# Mutating an antibody Fv against a PqqD family protein

The target was a PqqD family protein from Streptomycetaceae: MNNPRARREGLRAKKTTDGRLAVYDEHTEQGHLLSPLSATVFHLADGTRTLTDLTEAATHTHPTADTTLIRLALTELNTAHLLDTPAQESPADG

The starting Fv, with its heavy chain (HC) and light chain (LC) each numbered sequentially, was: VH: QVQLQQSGAELVRAGSSVKMSCKASGYTFTDFDMNWVKQRPGQGLEWIGYINPYNDETSYNEKFKGKTTLTVDRSSSTAYMQLRSLTSEDAAVYFCARRKPLTNKNTFTEANSWGQGTTLTVSS VL: DIQMTQTTSSLSASLGDRVTISCRASQDIDRFLNWYQQKPDGTVKLLIYYAMFLKSGVPSRFSGSGSGTDYSLTISNLEHEDIATYFCQQDYDYPFTFGGGTKLEIK

Every structure and binding outcome described here was predicted by computation, and none was measured.

Step 1. Glutamine in place of HC Arg98 left predicted binding essentially unchanged. The arginine, in CDR-H3, had only grazed target Glu29, and the glutamine made no lasting contact. The positive charge seemed to contribute little in this setting, and the starting design remained the template for further mutations.

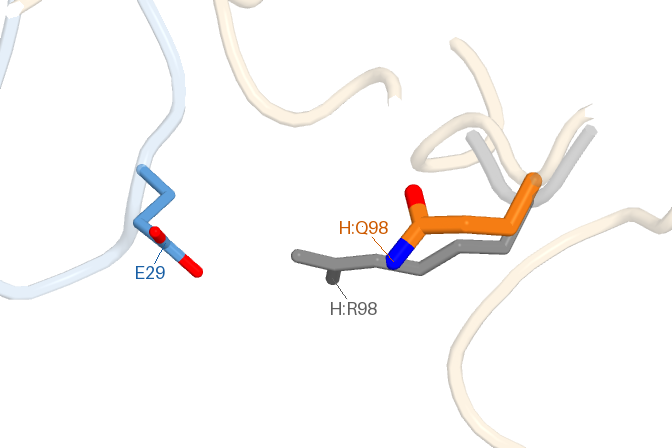
Glutamine (orange) in place of HC Arg98 (gray), with target Glu29 (blue). Only one of the repeated predictions is pictured each time, with dashes for its possible hydrogen bonds; the text follows the consensus of the predictions, so the two can differ.

Step 2. Histidine in place of HC Asn106, asparagine in place of HC Thr107, phenylalanine in place of HC Ala111 and leucine in place of LC Phe53 greatly reduced predicted binding. The three original CDR-H3 residues had met target Leu33, Gln30 and Glu29, respectively, while LC Phe53 in CDR-L2 lay against target Arg12, Lys14 and Ala22. The variant could not be placed reliably on the target, and no single mutation could be blamed.

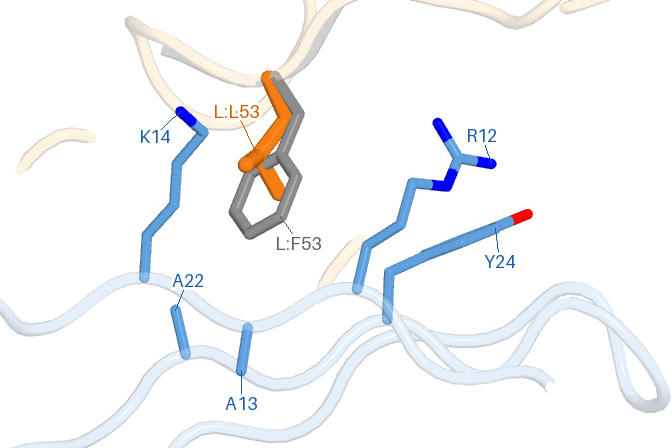
Leucine in place of LC Phe53, overlaid on the template's pose, with target Arg12, Lys14 and Ala22.

Step 3. Serine in place of LC Asp91 was predicted to strengthen binding. Neither residue at this CDR-L3 position made steady contact with the target, so the contacts did not explain the gain. Removing a negative charge may have acted indirectly on the neighboring loops. This variant became the template.

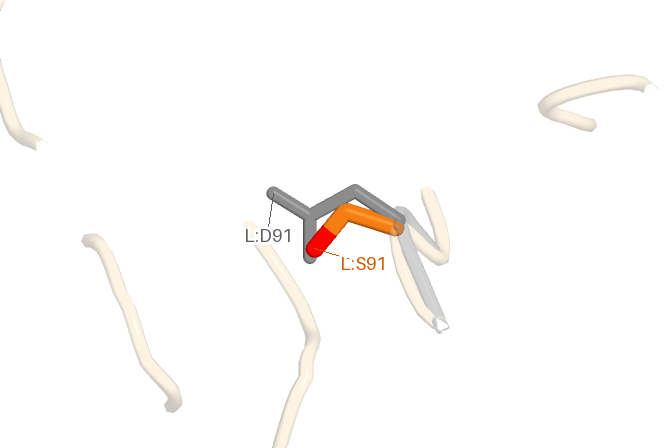
Serine in place of LC Asp91, with no target residue near enough to show.

Step 4. With glutamate in place of LC Arg31, predicted binding was reduced. The CDR-L1 arginine had rested against target Thr16 and hydrogen-bonded to Thr17, despite lying near the like charge of target Arg20. Glutamate formed a salt bridge with Arg20 but gave up both threonine contacts, which were apparently worth more. Exposed charge pairs often yield little because water already solvates both partners well.

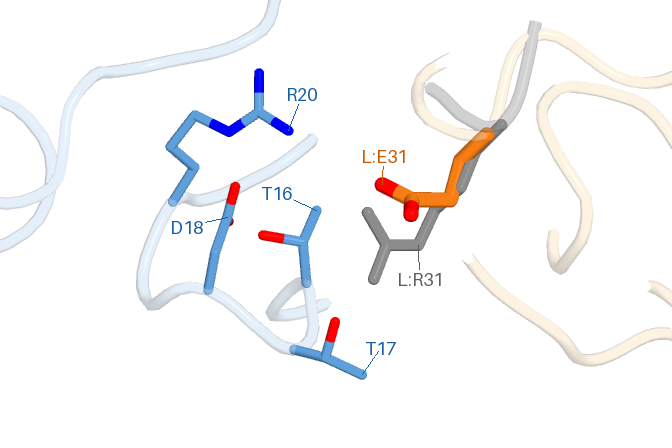
Glutamate in place of LC Arg31, with target Thr16, Thr17, Asp18 and Arg20.

Step 5. Serine in place of HC Glu110 was predicted to weaken binding. This CDR-H3 glutamate had formed a salt bridge with target Arg12, and it met target Tyr24 through packing and a backbone hydrogen bond. Serine still touched and hydrogen-bonded to Tyr24, but the bridge disappeared, as did hydrogen bonds from HC Lys100 and LC Ser56. New contacts from HC Arg98 and LC Met52 apparently did not make up for the combined losses.

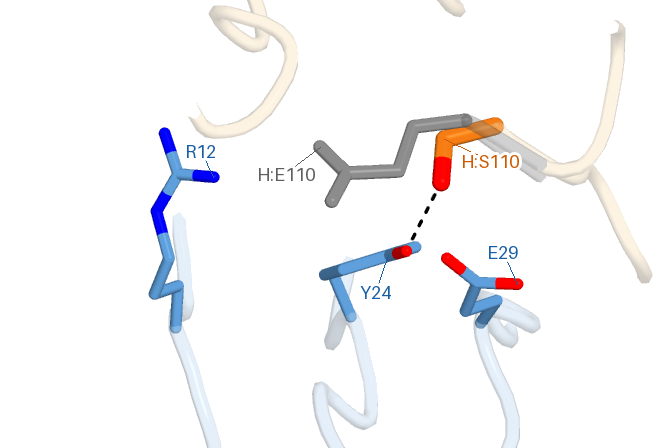
Serine in place of HC Glu110, with target Arg12, Tyr24 and Glu29.

Step 6. Leucine in place of HC Lys100, tyrosine in place of HC Asn106, tryptophan in place of LC Asp30 and aspartate in place of LC Phe53 sharply reduced predicted binding. In the template, HC Lys100 and Asn106 bonded to the target backbone at Thr28 and Leu33, and LC Asp30 paired with target Arg20. No dependable complex emerged. Losing that charge pair while replacing the packed ring of LC Phe53 with a carboxylate may have contributed.

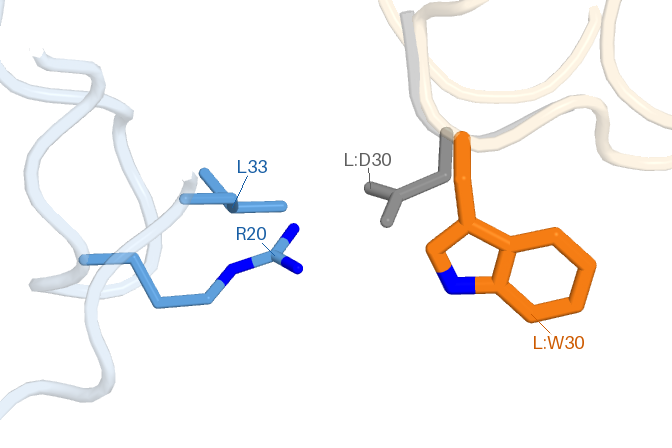
Tryptophan in place of LC Asp30, overlaid on the template's pose, with target Arg20 and Leu33.

Step 7. Serine in place of HC Phe32, alanine in place of HC Leu102, glutamine in place of HC Thr107 and tyrosine in place of HC Phe108 were predicted to weaken binding greatly. The first three positions had little or no target contact before or after. The tyrosine kept the phenylalanine's contacts, reached target Leu33 and added a hydrogen bond to the backbone of target Val23. Elsewhere, although other polar contacts formed, target Tyr24 lost its packing with LC Tyr49 and its bond to HC Glu110, and LC Arg31 came off target Thr16. The added polar contacts may have come at the expense of overall fit.

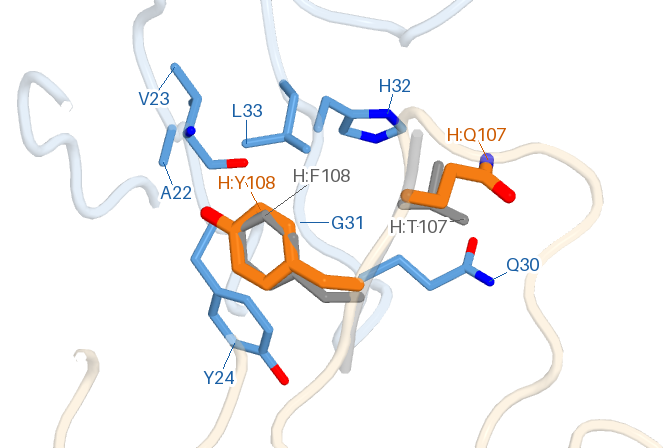
Tyrosine in place of HC Phe108 and glutamine in place of HC Thr107, with target Ala22 to Tyr24 and Gln30 to Leu33.

Step 8. Asparagine in place of HC Thr109 reduced predicted binding. The threonine had hydrogen-bonded to the backbone of target Glu29, whereas asparagine only brushed Glu29 and Gln30. The neighboring HC Glu110 and Ala111 each lost a contact too, as did LC Ser56. This suggested that replacing the β-branched threonine shifted a stretch of CDR-H3, at a cost beyond one bond.

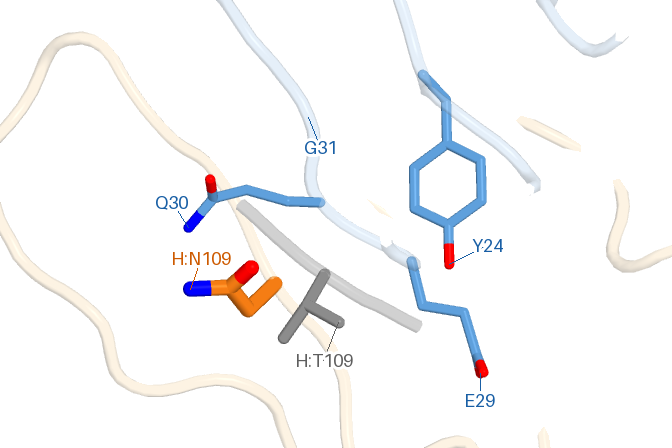
Asparagine in place of HC Thr109, with target Tyr24, Glu29, Gln30 and Gly31.

Step 9. With leucine in place of HC Phe108, predicted binding was greatly reduced. The ring had spanned two target strands, touching Ala22 and Tyr24 on one and Gly31 and His32 on the other. Leucine kept the backbone bond to Gly31 and touched Tyr24, Gly31 and Leu33, but lost Ala22 and His32. LC Arg31, Phe53 and Ser56 also lost contacts. In these surroundings, a broad, flat ring probably filled the space over the glycine better than leucine could.

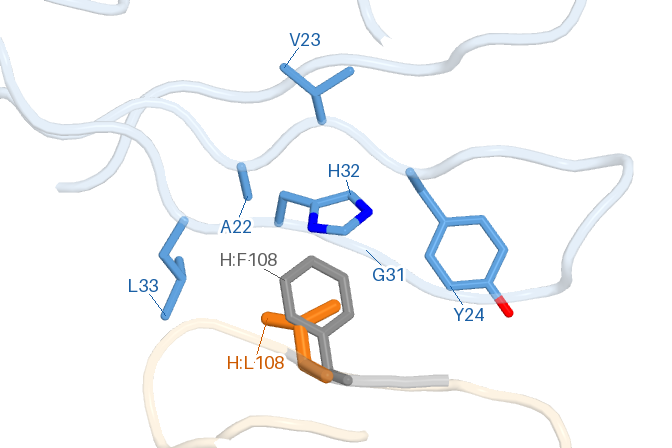
Leucine in place of HC Phe108, with target Ala22 to Tyr24 and Gly31 to Leu33.

Step 10. Phenylalanine in place of HC Leu102, isoleucine in place of HC Phe108, phenylalanine in place of LC Tyr49 and serine in place of LC Met52 left predicted binding about unchanged. Isoleucine kept the backbone bond to target Gly31 but packed only against Gly31 and Leu33. LC Phe49, in the framework, stayed on target Tyr24 without bonding to Arg12, LC Ser52 still touched target Lys14, and HC Phe102 made no steady contact. HC Thr109 lost its hydrogen bond and HC Glu110 its salt bridge, while HC Phe32 and Arg98 engaged target Glu29. Either isoleucine suited the site better than leucine or the other mutations compensated. The template was kept.

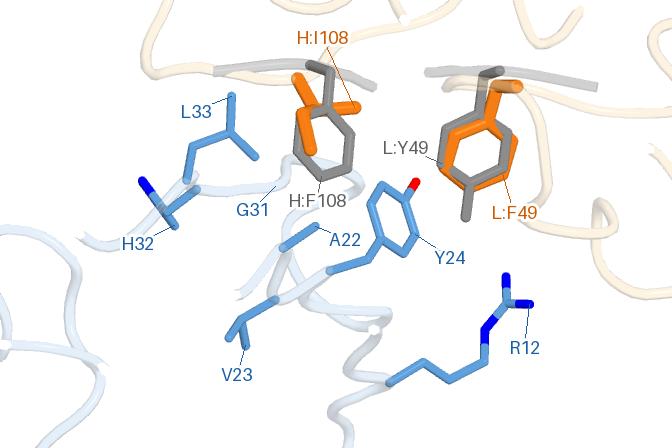
Isoleucine in place of HC Phe108 and phenylalanine in place of LC Tyr49, with target Arg12, Tyr24, Gly31 and Leu33.

Step 11. Methionine in place of HC Phe108, leucine in place of both LC Tyr49 and LC Tyr50, and serine in place of LC Phe53 were predicted to weaken binding severely. Methionine retained only the backbone bond to target Gly31, and serine merely skimmed target Ala22 and Tyr24, although both leucines still packed against the target. Polar contacts were both gained and lost along CDR-H3. Removing four aromatic rings at once probably left too little surface against the target's strands.

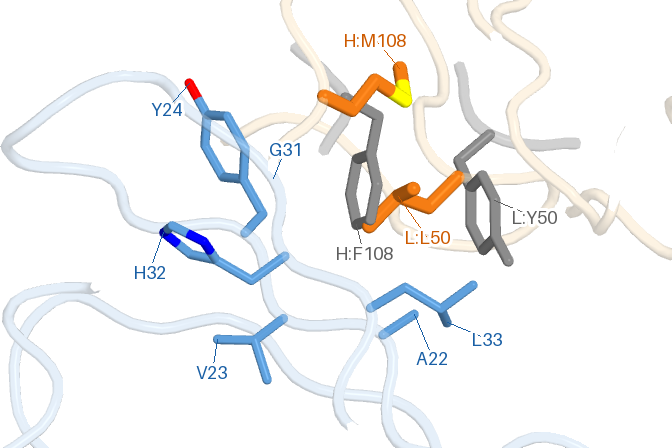
Methionine in place of HC Phe108 and leucine in place of LC Tyr50, with target Ala22, Tyr24 and Gly31 to Leu33.

Step 12. Aspartate in place of HC Thr109, phenylalanine in place of LC Met52, isoleucine in place of LC Leu54 and glutamate in place of LC Ser56 greatly reduced predicted binding. The original CDR-L2 residues had contacted target Lys14 and Arg12, and the threonine had bonded to the backbone of target Glu29. An aspartate near that glutamate might have been repelled, but without a trustworthy model of the complex the cause stayed open.

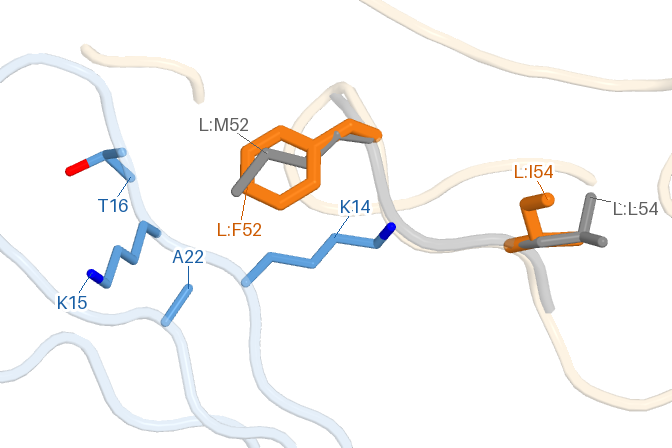
Phenylalanine in place of LC Met52 and isoleucine in place of LC Leu54, overlaid on the template's pose, with target Lys14 to Thr16 and Ala22.

Step 13. With histidine in place of HC Leu102, tyrosine in place of HC Phe108, leucine in place of LC Phe53 and lysine in place of LC Leu54, predicted binding was sharply reduced. The two phenylalanines had provided broad packing, and the backbone of LC Leu54 had bonded to target Arg12. The new contacts were too uncertain to interpret, though altering both rings together was a plausible cause.

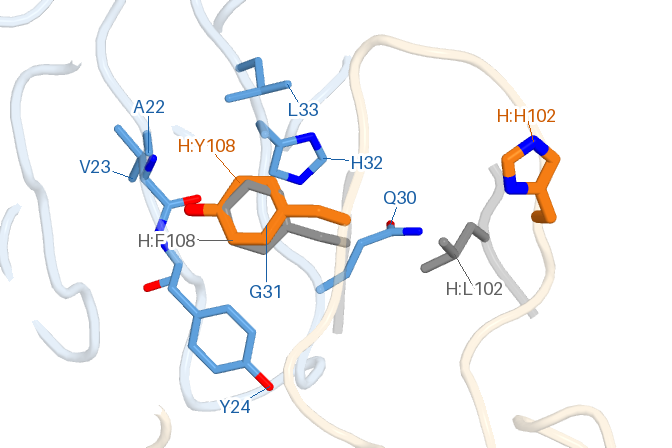
Tyrosine in place of HC Phe108 and histidine in place of HC Leu102, with target Ala22 to Tyr24 and Gln30 to Leu33.

Step 14. Glycine in place of LC Asp30, glutamine in place of LC Arg31, asparagine in place of LC Tyr49 and serine in place of LC Phe53 were predicted to weaken binding greatly. The CDR-L1 pair had held target Thr16, Thr17 and Arg20, and the two rings had covered target Arg12, Lys14, Ala22 and Tyr24. No reliable binding arrangement was found, perhaps because the smaller side chains gave up both patches at once.

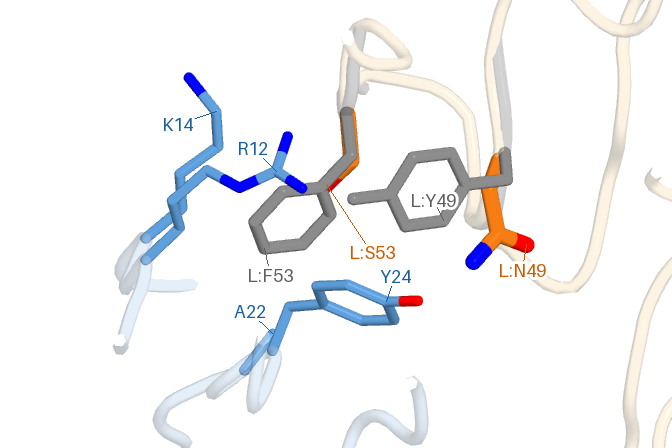
Serine in place of LC Phe53 and asparagine in place of LC Tyr49, overlaid on the template's pose, with target Arg12, Lys14, Ala22 and Tyr24.

Step 15. Threonine in place of HC Leu102, phenylalanine in place of HC Glu110, methionine in place of HC Ala111 and glutamine in place of LC Leu54 improved predicted binding. Phenylalanine lay against target Tyr24 without the glutamate's polar contacts, and methionine lost the alanine's contact with target Glu29. Threonine grazed target Gln30, while glutamine preserved the backbone bond to target Arg12. Elsewhere, HC Phe32 packed against Glu29, HC Arg98 formed a salt bridge with it, and the backbone of HC Pro101 bonded to Gln30, while HC Phe108, HC Thr109 and LC Ser56 each lost a contact. CDR-H3 may have settled into a better overall fit, but no single mutation could be credited, and each of those gains had also appeared in unimproved variants. All four mutations entered the template.

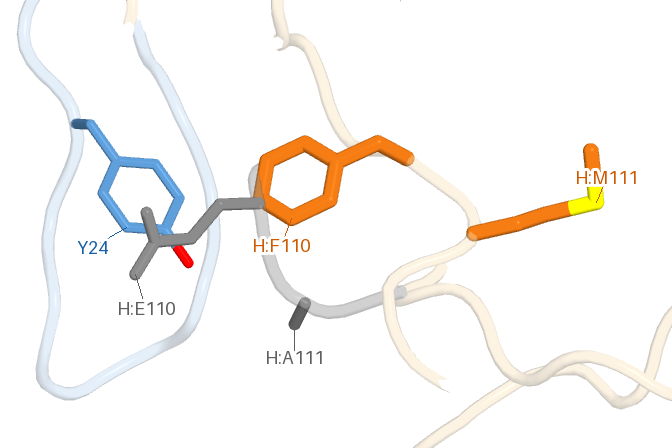
Phenylalanine in place of HC Glu110 and methionine in place of HC Ala111, with target Tyr24 and the earlier binder overlaid on the new pose.

Step 16. Valine in place of HC Phe110 left predicted binding roughly unchanged. The packing against target Tyr24 disappeared, along with backbone hydrogen bonds from HC Pro101 and LC Met52. The ring therefore seemed dispensable and was unlikely to explain the previous gain alone. The template kept phenylalanine.

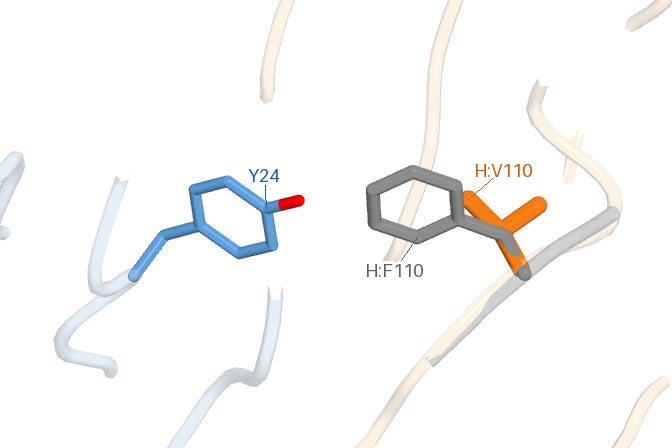
Valine in place of HC Phe110, with target Tyr24.

Step 17. Glutamine in place of HC Thr102, alanine in place of HC Phe108, isoleucine in place of HC Phe110 and valine in place of LC Phe32 severely reduced predicted binding. HC Phe108 had covered target Ala22 and Gly31 to Leu33, with LC Phe32 also on Leu33 and HC Phe110 on target Tyr24. The variant had no well-defined position on the target. Step 9 made the truncation of HC Phe108 the likeliest cause, although it was not isolated here.

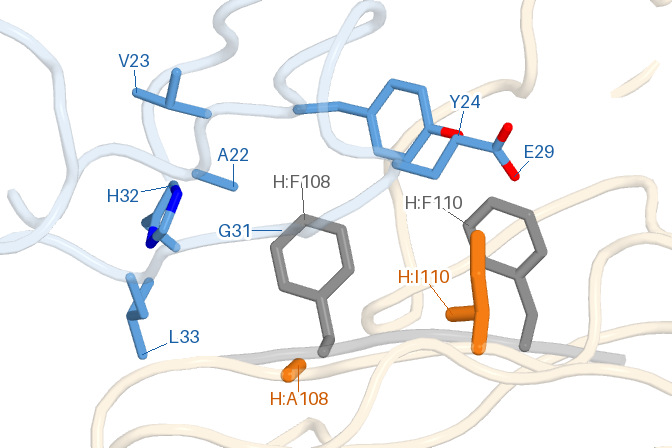
Alanine in place of HC Phe108 and isoleucine in place of HC Phe110, with target Ala22, Tyr24, Glu29 and Gly31 to Leu33.

Step 18. With isoleucine in place of HC Thr103, predicted binding was essentially unchanged. This CDR-H3 threonine had hydrogen-bonded to target Gln30 in the starting design but had no steady contact in the current template. Isoleucine made none either, which probably explained the tolerance, and it was not adopted.

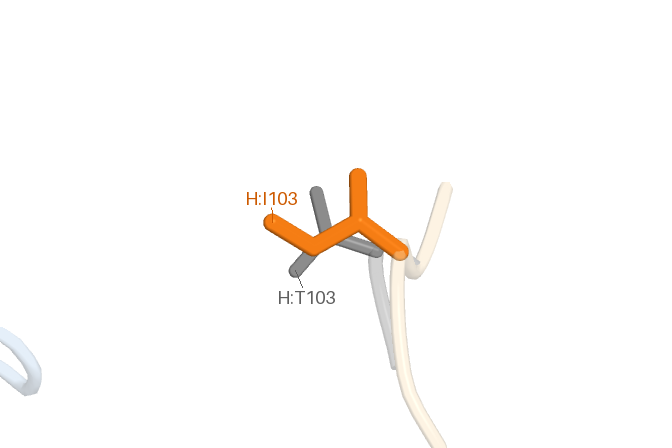
Isoleucine in place of HC Thr103, with no target residue near enough to show.

The best design overall was the template from step 15, which carried HC Thr102, Phe110 and Met111 with LC Ser91 and Gln54. Its interface was modelled with confidence, and its predicted binding was improved over the start.

Its sequence was: VH: QVQLQQSGAELVRAGSSVKMSCKASGYTFTDFDMNWVKQRPGQGLEWIGYINPYNDETSYNEKFKGKTTLTVDRSSSTAYMQLRSLTSEDAAVYFCARRKPTTNKNTFTFMNSWGQGTTLTVSS VL: DIQMTQTTSSLSASLGDRVTISCRASQDIDRFLNWYQQKPDGTVKLLIYYAMFQKSGVPSRFSGSGSGTDYSLTISNLEHEDIATYFCQQSYDYPFTFGGGTKLEIK

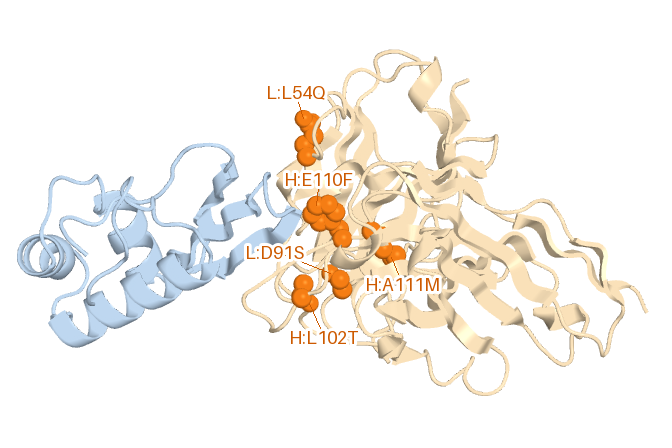
The final complex, with the target in pale blue, the binder in pale orange and side chains that differ from the start as orange spheres.

The predictions favored a binder that laid CDR-H3 along the target strand from Glu29 to Leu33 and covered the adjoining surface with aromatic side chains. HC Asn106 and Phe108 supplied backbone pairing with target Leu33 and Gly31. Phenylalanine was the best-supported side chain at HC 108, with isoleucine tolerated in one combination. LC Phe32, Tyr49, Tyr50 and Phe53 extended the cover across target Leu33, Tyr24, Ala22, Lys14 and Arg12. Every variant lacking LC Phe53 fared far worse, although each carried other mutations too.

Around this core, the predictions favored arginine at LC 31 against target Thr16 and Thr17, threonine at HC 109, and neutral serine over aspartate at LC 91, the only gain traced to a single mutation. The best design also surrounded target Glu29 with HC Phe32, Arg98, Lys100 and Asn112, and in that setting HC 110 accepted either phenylalanine or valine. The predictions argued against leucine at HC 108, asparagine at HC 109, serine at HC 110, removing several interface rings together, and trading the packing and hydrogen bond of LC Arg31 for a salt bridge.